# Nanobody variants against stage V sporulation protein G

An aspartate on a loop of stage V sporulation protein G, from Clostridia, stood out in this site because the starting nanobody engaged both its backbone and its charged side chain. Beside that loop lay a helical surface of hydrophobic and polar residues.

Target sequence: MATLDIRITSMYPPGSQGGTRAYASATIDGCFAVRGIKVVEGGKDGLFVSMPSRKNQDGYKEVCFPVTAEFREQLYSGVLNAYHQALTMAQAPAAPQQAAPEQEATGQQMAGM

Starting nanobody (VHH): EVQLLESGGGEVQPGGSLRLSCAASGFVFLFLGMSWYRQAPGKQREWVSTISSDGSTDYAESVKGRFTISRDNAKNTLYLQMSSLRAEDTAVYYCARRGIGVSPWDTSPSSFVWGQGTLVTVKP

Predicted structure:
Amino acid sequence: MATLDIRITSMYPPGSQGGTRAYASATIDGCFAVRGIKVVEGGKDGLFVSMPSRKNQDGYKEVCFPVTAEFREQLYSGVLNAYHQALTMAQAPAAPQQAAPEQEATGQQMAGM
Amino acid sequence: EVQLLESGGGEVQPGGSLRLSCAASGFVFLFLGMSWYRQAPGKQREWVSTISSDGSTDYAESVKGRFTISRDNAKNTLYLQMSSLRAEDTAVYYCARRGIGVSPWDTSPSSFVWGQGTLVTVKP
């Protein structure tokens, strides 16, 4: 199991950026960084994660990607979890809200801007 | 870690009903589509039903009108309500999810996350 630090770097309303809902970065084991990871609408299959890609004459090709199923699940589930936490924080009431029934702020703010 | 755990299988008379459950953990269930597969003795595993993240459903022709897939996103649980059961429905039923980022056209069993299965037996 690798140690992952995953940060959502931008988020978009559904439909406003084609199918892209968010961008993320991942730092793997504190020593290797990947930028440009996307959270993408997958239609009926749900959300999926797209690794950074470069356009060639044959279309787009990922320039880096997990090569084991175990790490793919760890990285991609981690990205979707970070996205879910970011969505949850964007929907939560502002911190000193009174007791409207509700959602509380959960999780930690993303650092790094 | 990602886990899928099925329950609710058992023996039933023809024409009877069962409800299967699948408890999911280790991933954000509400973002992802979920499926049921089944495997009868001596046969290949076959697709039964899929429910998308938005609740849209699809069914194998052999179970249409008899089985209903549903999900409870608050409980991270997938369900299969089976009615009008027949001897041909006897199988181990598996909860499944496609690996995140795997092509929808990739049907390899290794491209899915599987539960352990729950046995459904329809007595003749």
């Amino acid at each position: 199991m690798a140690t992952l630090d995953i940060r959502i770097t931008s988020m978009y309303p559904p439909g406003s950026q084609g199918g892209t809902r968010a961008y993320a970065s991942a730092t793997i084991d504190g020593c290797f960084a990947v930028r440009g990871i996307k959270v993408v609408e997958g239609g009926k299959d749900g959300l999926f994660v797209s690794m950074p890609s470069r356009k060639n004459q044959d279309g787009y090709k990922e320039v880096c990607f997990p090569v084991t199923a175990e790490f793919r699940e760890q990285l991609y589930s981690g990205v979707l979890n970070a996205y879910h936490q970011a969505l949850t924080m964007a929907q939560a009431p502002a911190a000193p809200q009174q007791a409207a029934p509700e959602q509380e702020a959960t999780g930690q703010q993303m650092a790094g801007m | 870690e990602v886990q899928l755990l099925e329950s609710g299988g058992g023996e039933v008379q023809p024409g009877g009903s069962l409800r299967l459950s699948c408890a999911a953990s280790g991933f954000v269930f509400l973002f992802l589509g979920m499926s049921w597969y089944r495997q009868a003795p001596g046969k290949q595993r076959e697709w039964v039903s899929t429910i998308s993240s938005d609740g849209s459903t699809d069914y194998a022709e052999s179970v249409k009108g008899r089985f209903t897939i549903s999900r409870d996103n608050a409980k991270n649980t997938l369900y299969l309500q089976m009615s009008s059961l027949r001897a041909e429905d006897t199988a181990v039923y598996y909860c499944a999810r496609r690996g995140i980022g795997v092509s929808p056209w990739d049907t390899s069993p290794s491209s899915f996350v599987w539960g352990q299965g729950t046995l459904v037996t329809v007595k003749p």

All structures and outcomes here were computed, not measured. Numbering runs sequentially along each chain and follows no antibody scheme.

That aspartate, D45, formed a backbone hydrogen bond with binder G33 and a salt bridge with binder R98. Binder F31 lay against target L47, L80, Y83 and H84, while binder R97 paired with target E73. Mutations always refer to the binder, and each variant was compared with the current lead, initially the starting design.

1. S53Y+G99R+V102E+S111A changed CDR2 and CDR3. S53 had grazed target K44 and G46, G99 target E73, and V102 target R72, while S111 had no stable contact. The variant ranked far worse and could not be placed reliably on the target. The marginal contacts of the old residues did not explain so large a loss.

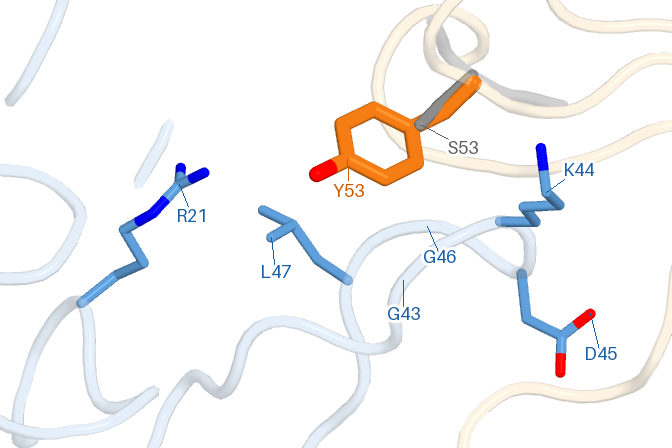
S53Y overlaid on the earlier pose near target K44, D45 and G46, with the old side chain gray, the new one orange and target residues blue. Dashes in these pictures mark polar contacts in a single prediction; a bond that most other predictions lack is treated as absent in the text.

2. S53R+I100F replaced the same CDR2 serine and a CDR3 isoleucine that had rested on target V49, Y76, S77 and L80, with a backbone hydrogen bond to E73. The pair ranked better and became the current lead. R53 formed a salt bridge with target E41 and lay against G46 and L47. F100 covered target R72, E73, Y76, S77 and L80, and framework V2 met E73. The new charge pair, the broader ring on the helix, or both may have helped.

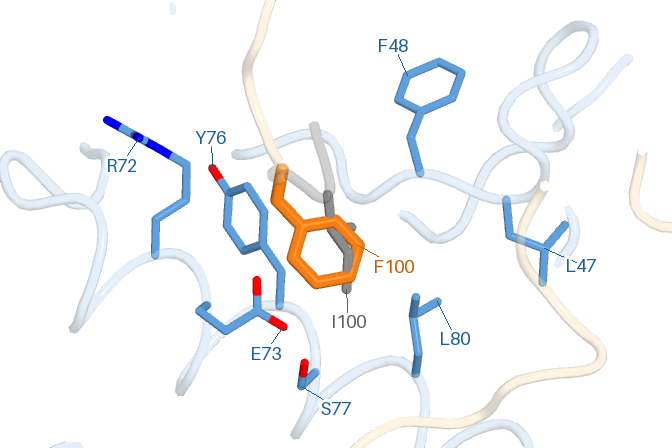
I100F among target R72, E73, Y76, S77 and L80.

3. R53K+R97N altered the CDR2 arginine paired with target E41 and the CDR3 arginine paired with target E73. The result was a predicted loss. K53 kept its salt bridge, but N97 had no lasting contact, and F100 slipped off target R72, Y76 and S77. New packing of binder S103, P104 and W105 on target F48 did not compensate. Removing the charge at 97 probably loosened CDR3 from the helix.

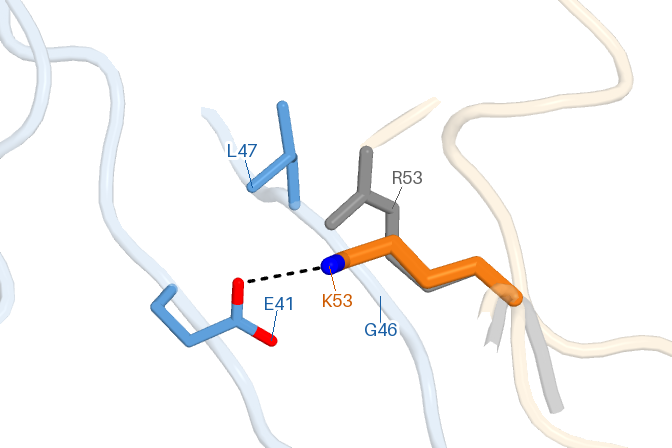
R53K beside target E41, G46 and L47.

4. G33S+R53Y changed the CDR1 glycine bonded to the backbone of target D45 and the arginine that reached target E41. This variant was expected to be a weaker binder. S33 kept the backbone bond and added packing on D45, whereas Y53 touched only target G46. Losing the E41 salt bridge and the L47 contact seemed the likelier cause.

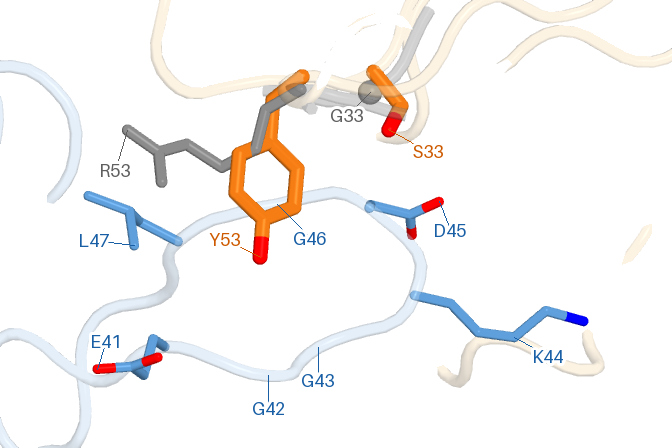
R53Y and G33S along the target loop from E41 to L47.

5. V28L+R53F enlarged a CDR1 valine lying on target N81 and H84 and put a ring in place of the arginine at target E41. A large predicted loss followed, with no dependable pose. Phenylalanine cannot pair with a carboxylate, and leucine may have crowded the helix, but their effects were not separated.

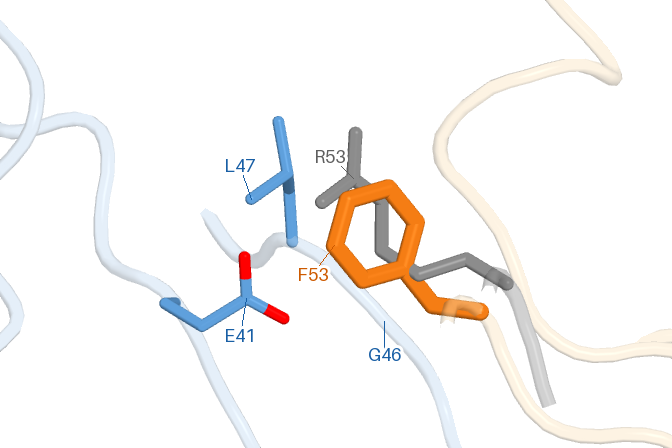
R53F overlaid on the earlier pose near target E41, G46 and L47.

6. G33E+T50N involved the glycine at target D45 and a CDR2 threonine with no regular target contact. It ranked far worse, and its position on the target was uncertain. A glutamate at 33 would bring negative charge close to D45, so repulsion was plausible, although T50N could also have disturbed the nanobody itself.

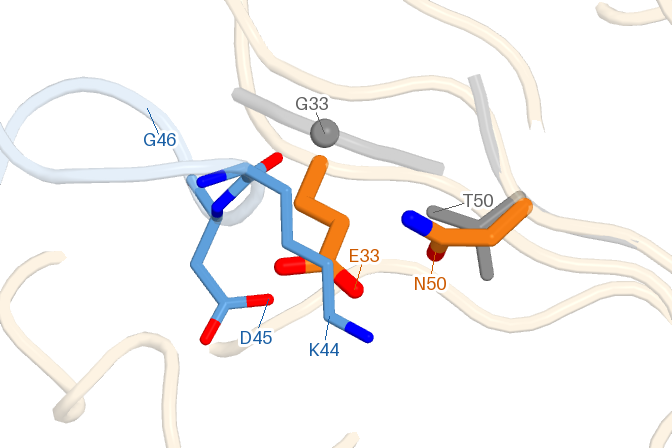
G33E and T50N overlaid on the earlier pose near target K44, D45 and G46.

7. L32Y+F100Y introduced tyrosines in CDR1 and CDR3. L32 had skimmed target D45, G46, L47 and L80, and F100 had lain along the helix from R72 to L80. The variant was expected to be a much weaker binder and gave no trustworthy complex. There may have been too little room for a ring at 32 or a hydroxyl at 100.

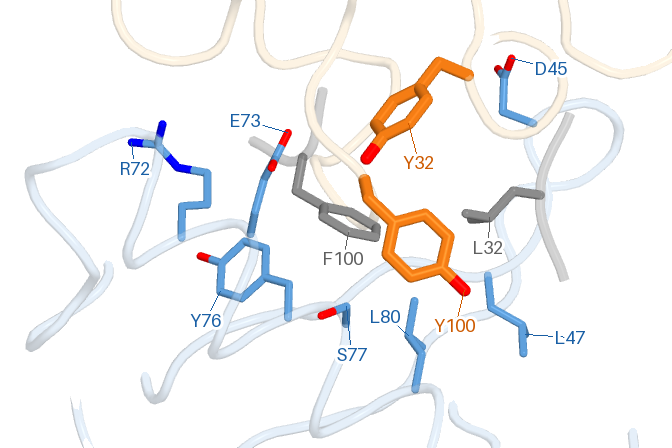
F100Y and L32Y with target D45, L47, E73, Y76 and L80.

8. G33K+R53A put a positive charge on the glycine next to target D45 and removed the one paired with target E41. It ranked worse. K33 formed a salt bridge with D45 but lacked the backbone bond, and A53 bonded to the backbone of target K44. Elsewhere, V28 gained target L80 and F100 a backbone bond to E73, while V2 left E73 and F31 left L87. The new charge pair apparently did not repay what was given up.

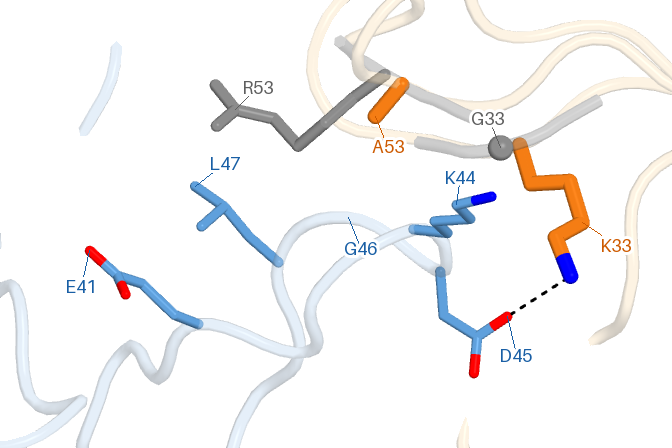
R53A and G33K near target E41, K44 and D45.

9. G33N+G99R replaced the glycine at target D45 and a CDR3 glycine that had no consistent contact in the current lead. This was a predicted gain, and both mutations were carried forward. N33 retained the backbone bond to D45, packed against it and hydrogen-bonded to the backbone of target K44. Binder P104 replaced S52 against K44, and V28 reached target L80. R99 found no stable partner, so the contacts pointed to N33, though an effect of R99 on loop shape remained possible.

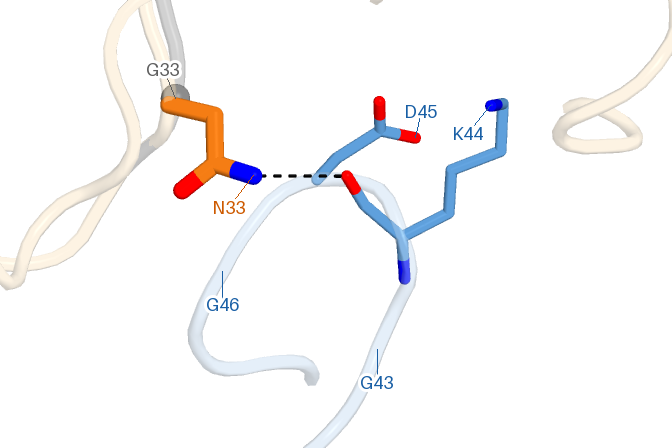
G33N beside target G43, K44, D45 and G46.

10. R98L+F100N exchanged the CDR3 arginine paired with target D45 and the ring lying on target Y76, L80 and their neighbors. The variant ranked far worse, and no reliable pose emerged. Both swaps probably mismatched the surface, since leucine offers an aspartate no charge and asparagine offers the helix little hydrophobic area.

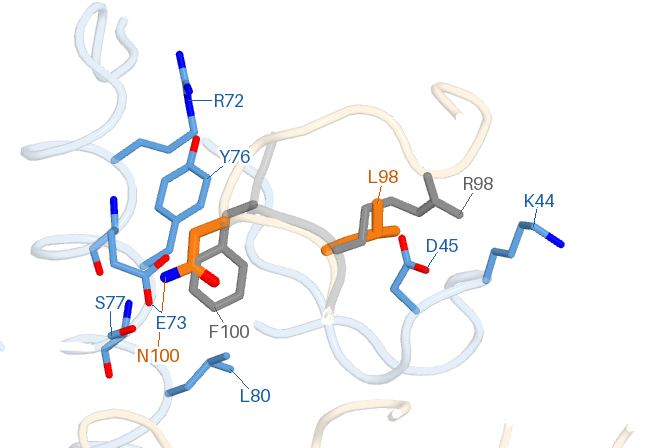
F100N and R98L overlaid on the earlier pose near target D45, E73, Y76 and L80.

11. D106S+T107S changed neighboring CDR3 residues, neither in steady touch with the target. The ranking was essentially unchanged, and the current lead was kept. The serines also stayed out of the interface, suggesting that these side chains mattered little to it.

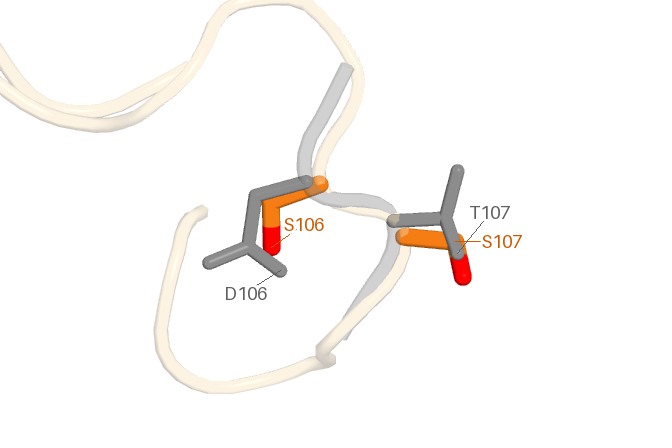
D106S and T107S, with no target residue near enough to be drawn.

12. V28T+R53Y+F100H+G101Y spanned all three CDRs. V28 had contacted target L80, N81 and H84, R53 had paired with target E41, F100 had covered the helix, and G101 had brushed target R72. The predicted loss was large, and the complex could not be modelled with confidence. More polar residues at 28 and 100, together with the missing charge at 53, may have weakened the hold on helix and loop alike.

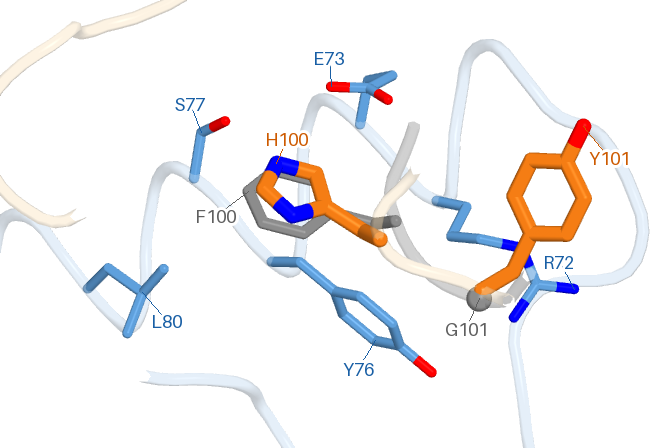
F100H and G101Y with target R72, E73, Y76, S77 and L80.

13. F27H+R98E changed a CDR1 phenylalanine at the fringe of target E73 and S77 and reversed the charge paired with target D45. Much weaker binding was expected, and the placement was unreliable. Repulsion between E98 and D45 was the simplest explanation, though F27H may have contributed.

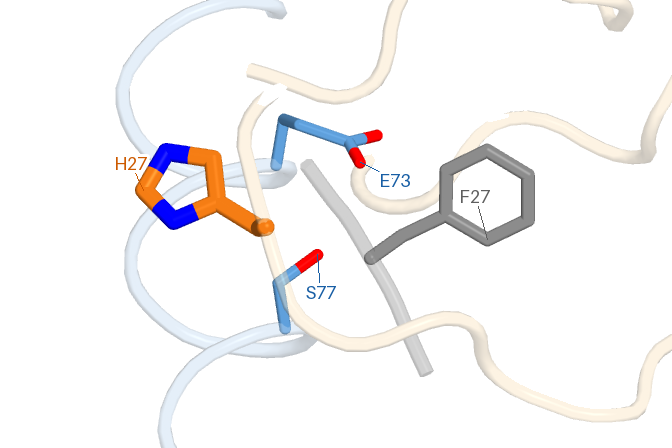
F27H overlaid on the earlier pose near target E73 and S77.

14. F27L+V28Y+F31I+P104Q mainly reshaped CDR1. F27 had grazed the helix, and V28 had rested on target L80, N81 and H84. F31 had nestled among target L47, L80, Y83, H84 and L87, with a backbone bond to L47, while P104 in CDR3 had touched target K44. The variant ranked far worse and had no convincing pose. Losing the F31 ring or adding bulk at 28 could each have spoiled the fit.

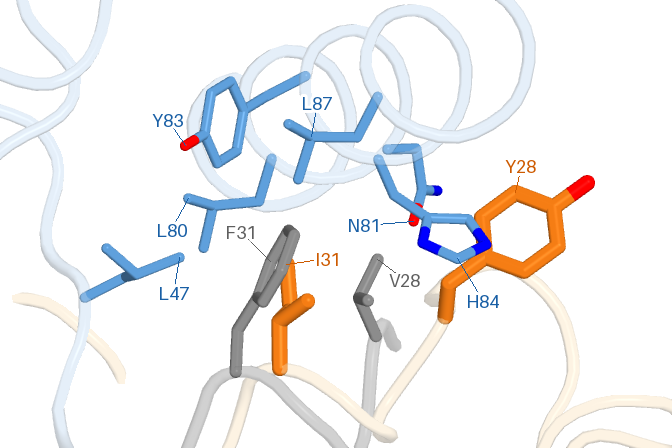
F31I and V28Y among target L47, L80, N81, Y83, H84 and L87.

15. N33S+D106S shortened the asparagine bonded to target K44 and D45 and replaced a CDR3 aspartate outside the interface. It ranked about level with the current lead and was not adopted. S33 still bonded to the K44 backbone and packed on D45, although the backbone bond to D45 and the P104 contact with K44 were absent. Serine seemed able to do much of the asparagine's job.

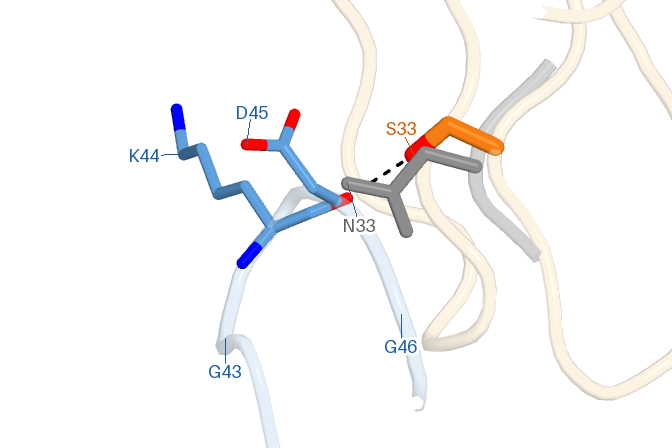
N33S beside target G43, K44, D45 and G46.

16. N33S+D54K+W105G+S108D combined the same change at target K44 and D45 with mutations in CDR2 and CDR3. W105 had only skimmed K44, and neither D54 nor S108 had a stable contact. Expected to be a stronger binder, this variant became the current lead. S33 preserved the asparagine's contacts, K54 just reached target E41, and G105 and D108 had no lasting partners. The contacts did not clearly explain the gain, though replacing a negative charge with a positive one near E41 may have helped.

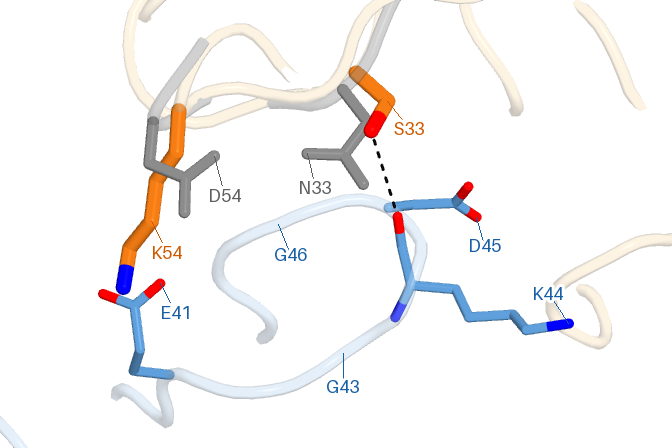
N33S and D54K near target E41, K44 and D45.

17. F27N+R53W replaced the phenylalanine bordering target E73 and S77 and the arginine paired with target E41. The outcome was a large predicted loss. N27 hydrogen-bonded to target N81 and touched H84, while W53 kept the loop packing and bonded to the backbone of target G43. However, the E41 salt bridge and the S33 backbone bond to D45 disappeared, V28 shifted from target H84 toward S77, and binder K54 approached the like-charged target R21. The new hydrogen bonds apparently could not offset these changes.

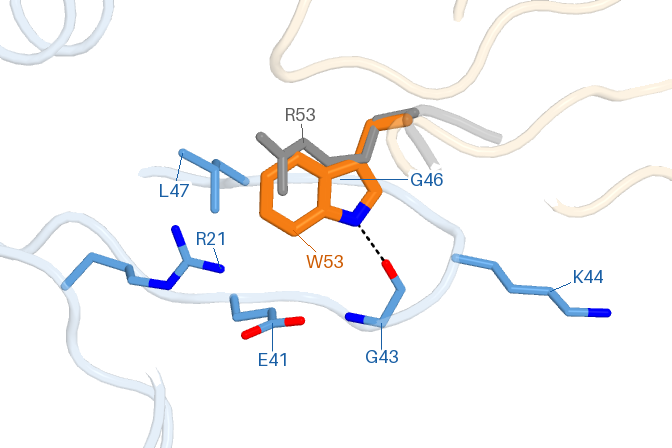
R53W with target R21, E41, G43, G46 and L47.

18. F27L+L32E+R53Y+R98K changed the CDR1 residues that had lightly touched target E73 and S77 (F27) and D45 and L47 (L32), along with the arginines paired with target E41 and D45. It ranked far worse. L27 and E32 made no stable contacts, K98 scarcely reached D45, and S33 lost its backbone bond to D45 while gaining one to G46. Y53 hydrogen-bonded to E41, and K54 formed a salt bridge there but sat near target R21. With E41 still engaged, the weakened hold on D45 was a likely contributor.

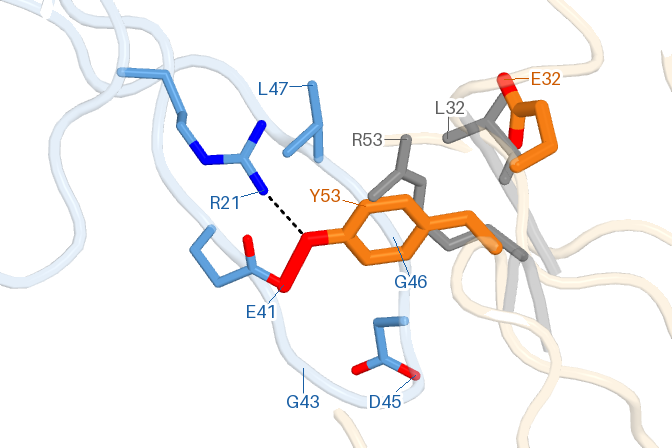
R53Y and L32E with target R21, E41, D45 and L47.

The best design overall was variant 16, which differed from the start by G33S+S53R+D54K+G99R+I100F+W105G+S108D. It ranked far better than the starting nanobody, and its interface was predicted with confidence.

Final sequence: EVQLLESGGGEVQPGGSLRLSCAASGFVFLFLSMSWYRQAPGKQREWVSTISRKGSTDYAESVKGRFTISRDNAKNTLYLQMSSLRAEDTAVYYCARRRFGVSPGDTDPSSFVWGQGTLVTVKP

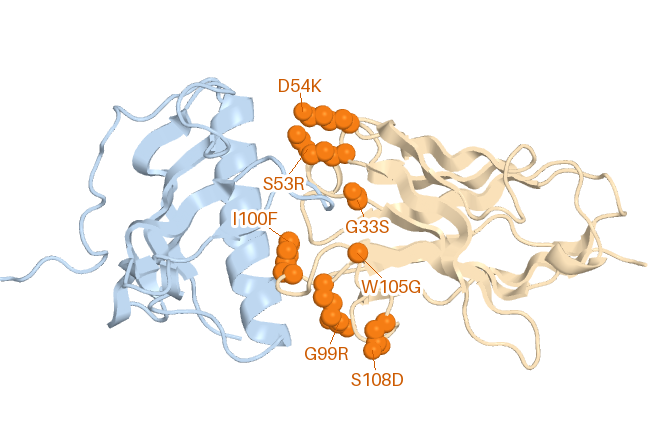
The whole final complex, with the target pale blue, the binder pale orange and side chains that differ from the start as orange spheres.

The predictions favored a binder that met the target's acidic residues with arginines: R53 at E41, R97 at E73 and R98 at D45. They also favored hydrophobic cover for the helix, with F31 between target L47 and the patch around Y83, F100 along Y76 and L80, and a compact V28 near N81 and H84. At binder position 33, a small neutral hydrogen-bond donor, serine or asparagine, suited the loop at target K44 and D45. Positions 106 and 107 tolerated serine.

Because mutations always came in groups, the cautions for single positions are inferences. The predictions disfavored variants with an aromatic residue at 53, a charge at 33, a more polar residue at 100, or a replacement for R97 or R98. Every variant that altered F27, V28, F31 or L32 also ranked far worse, so that stretch of CDR1 appeared best left intact.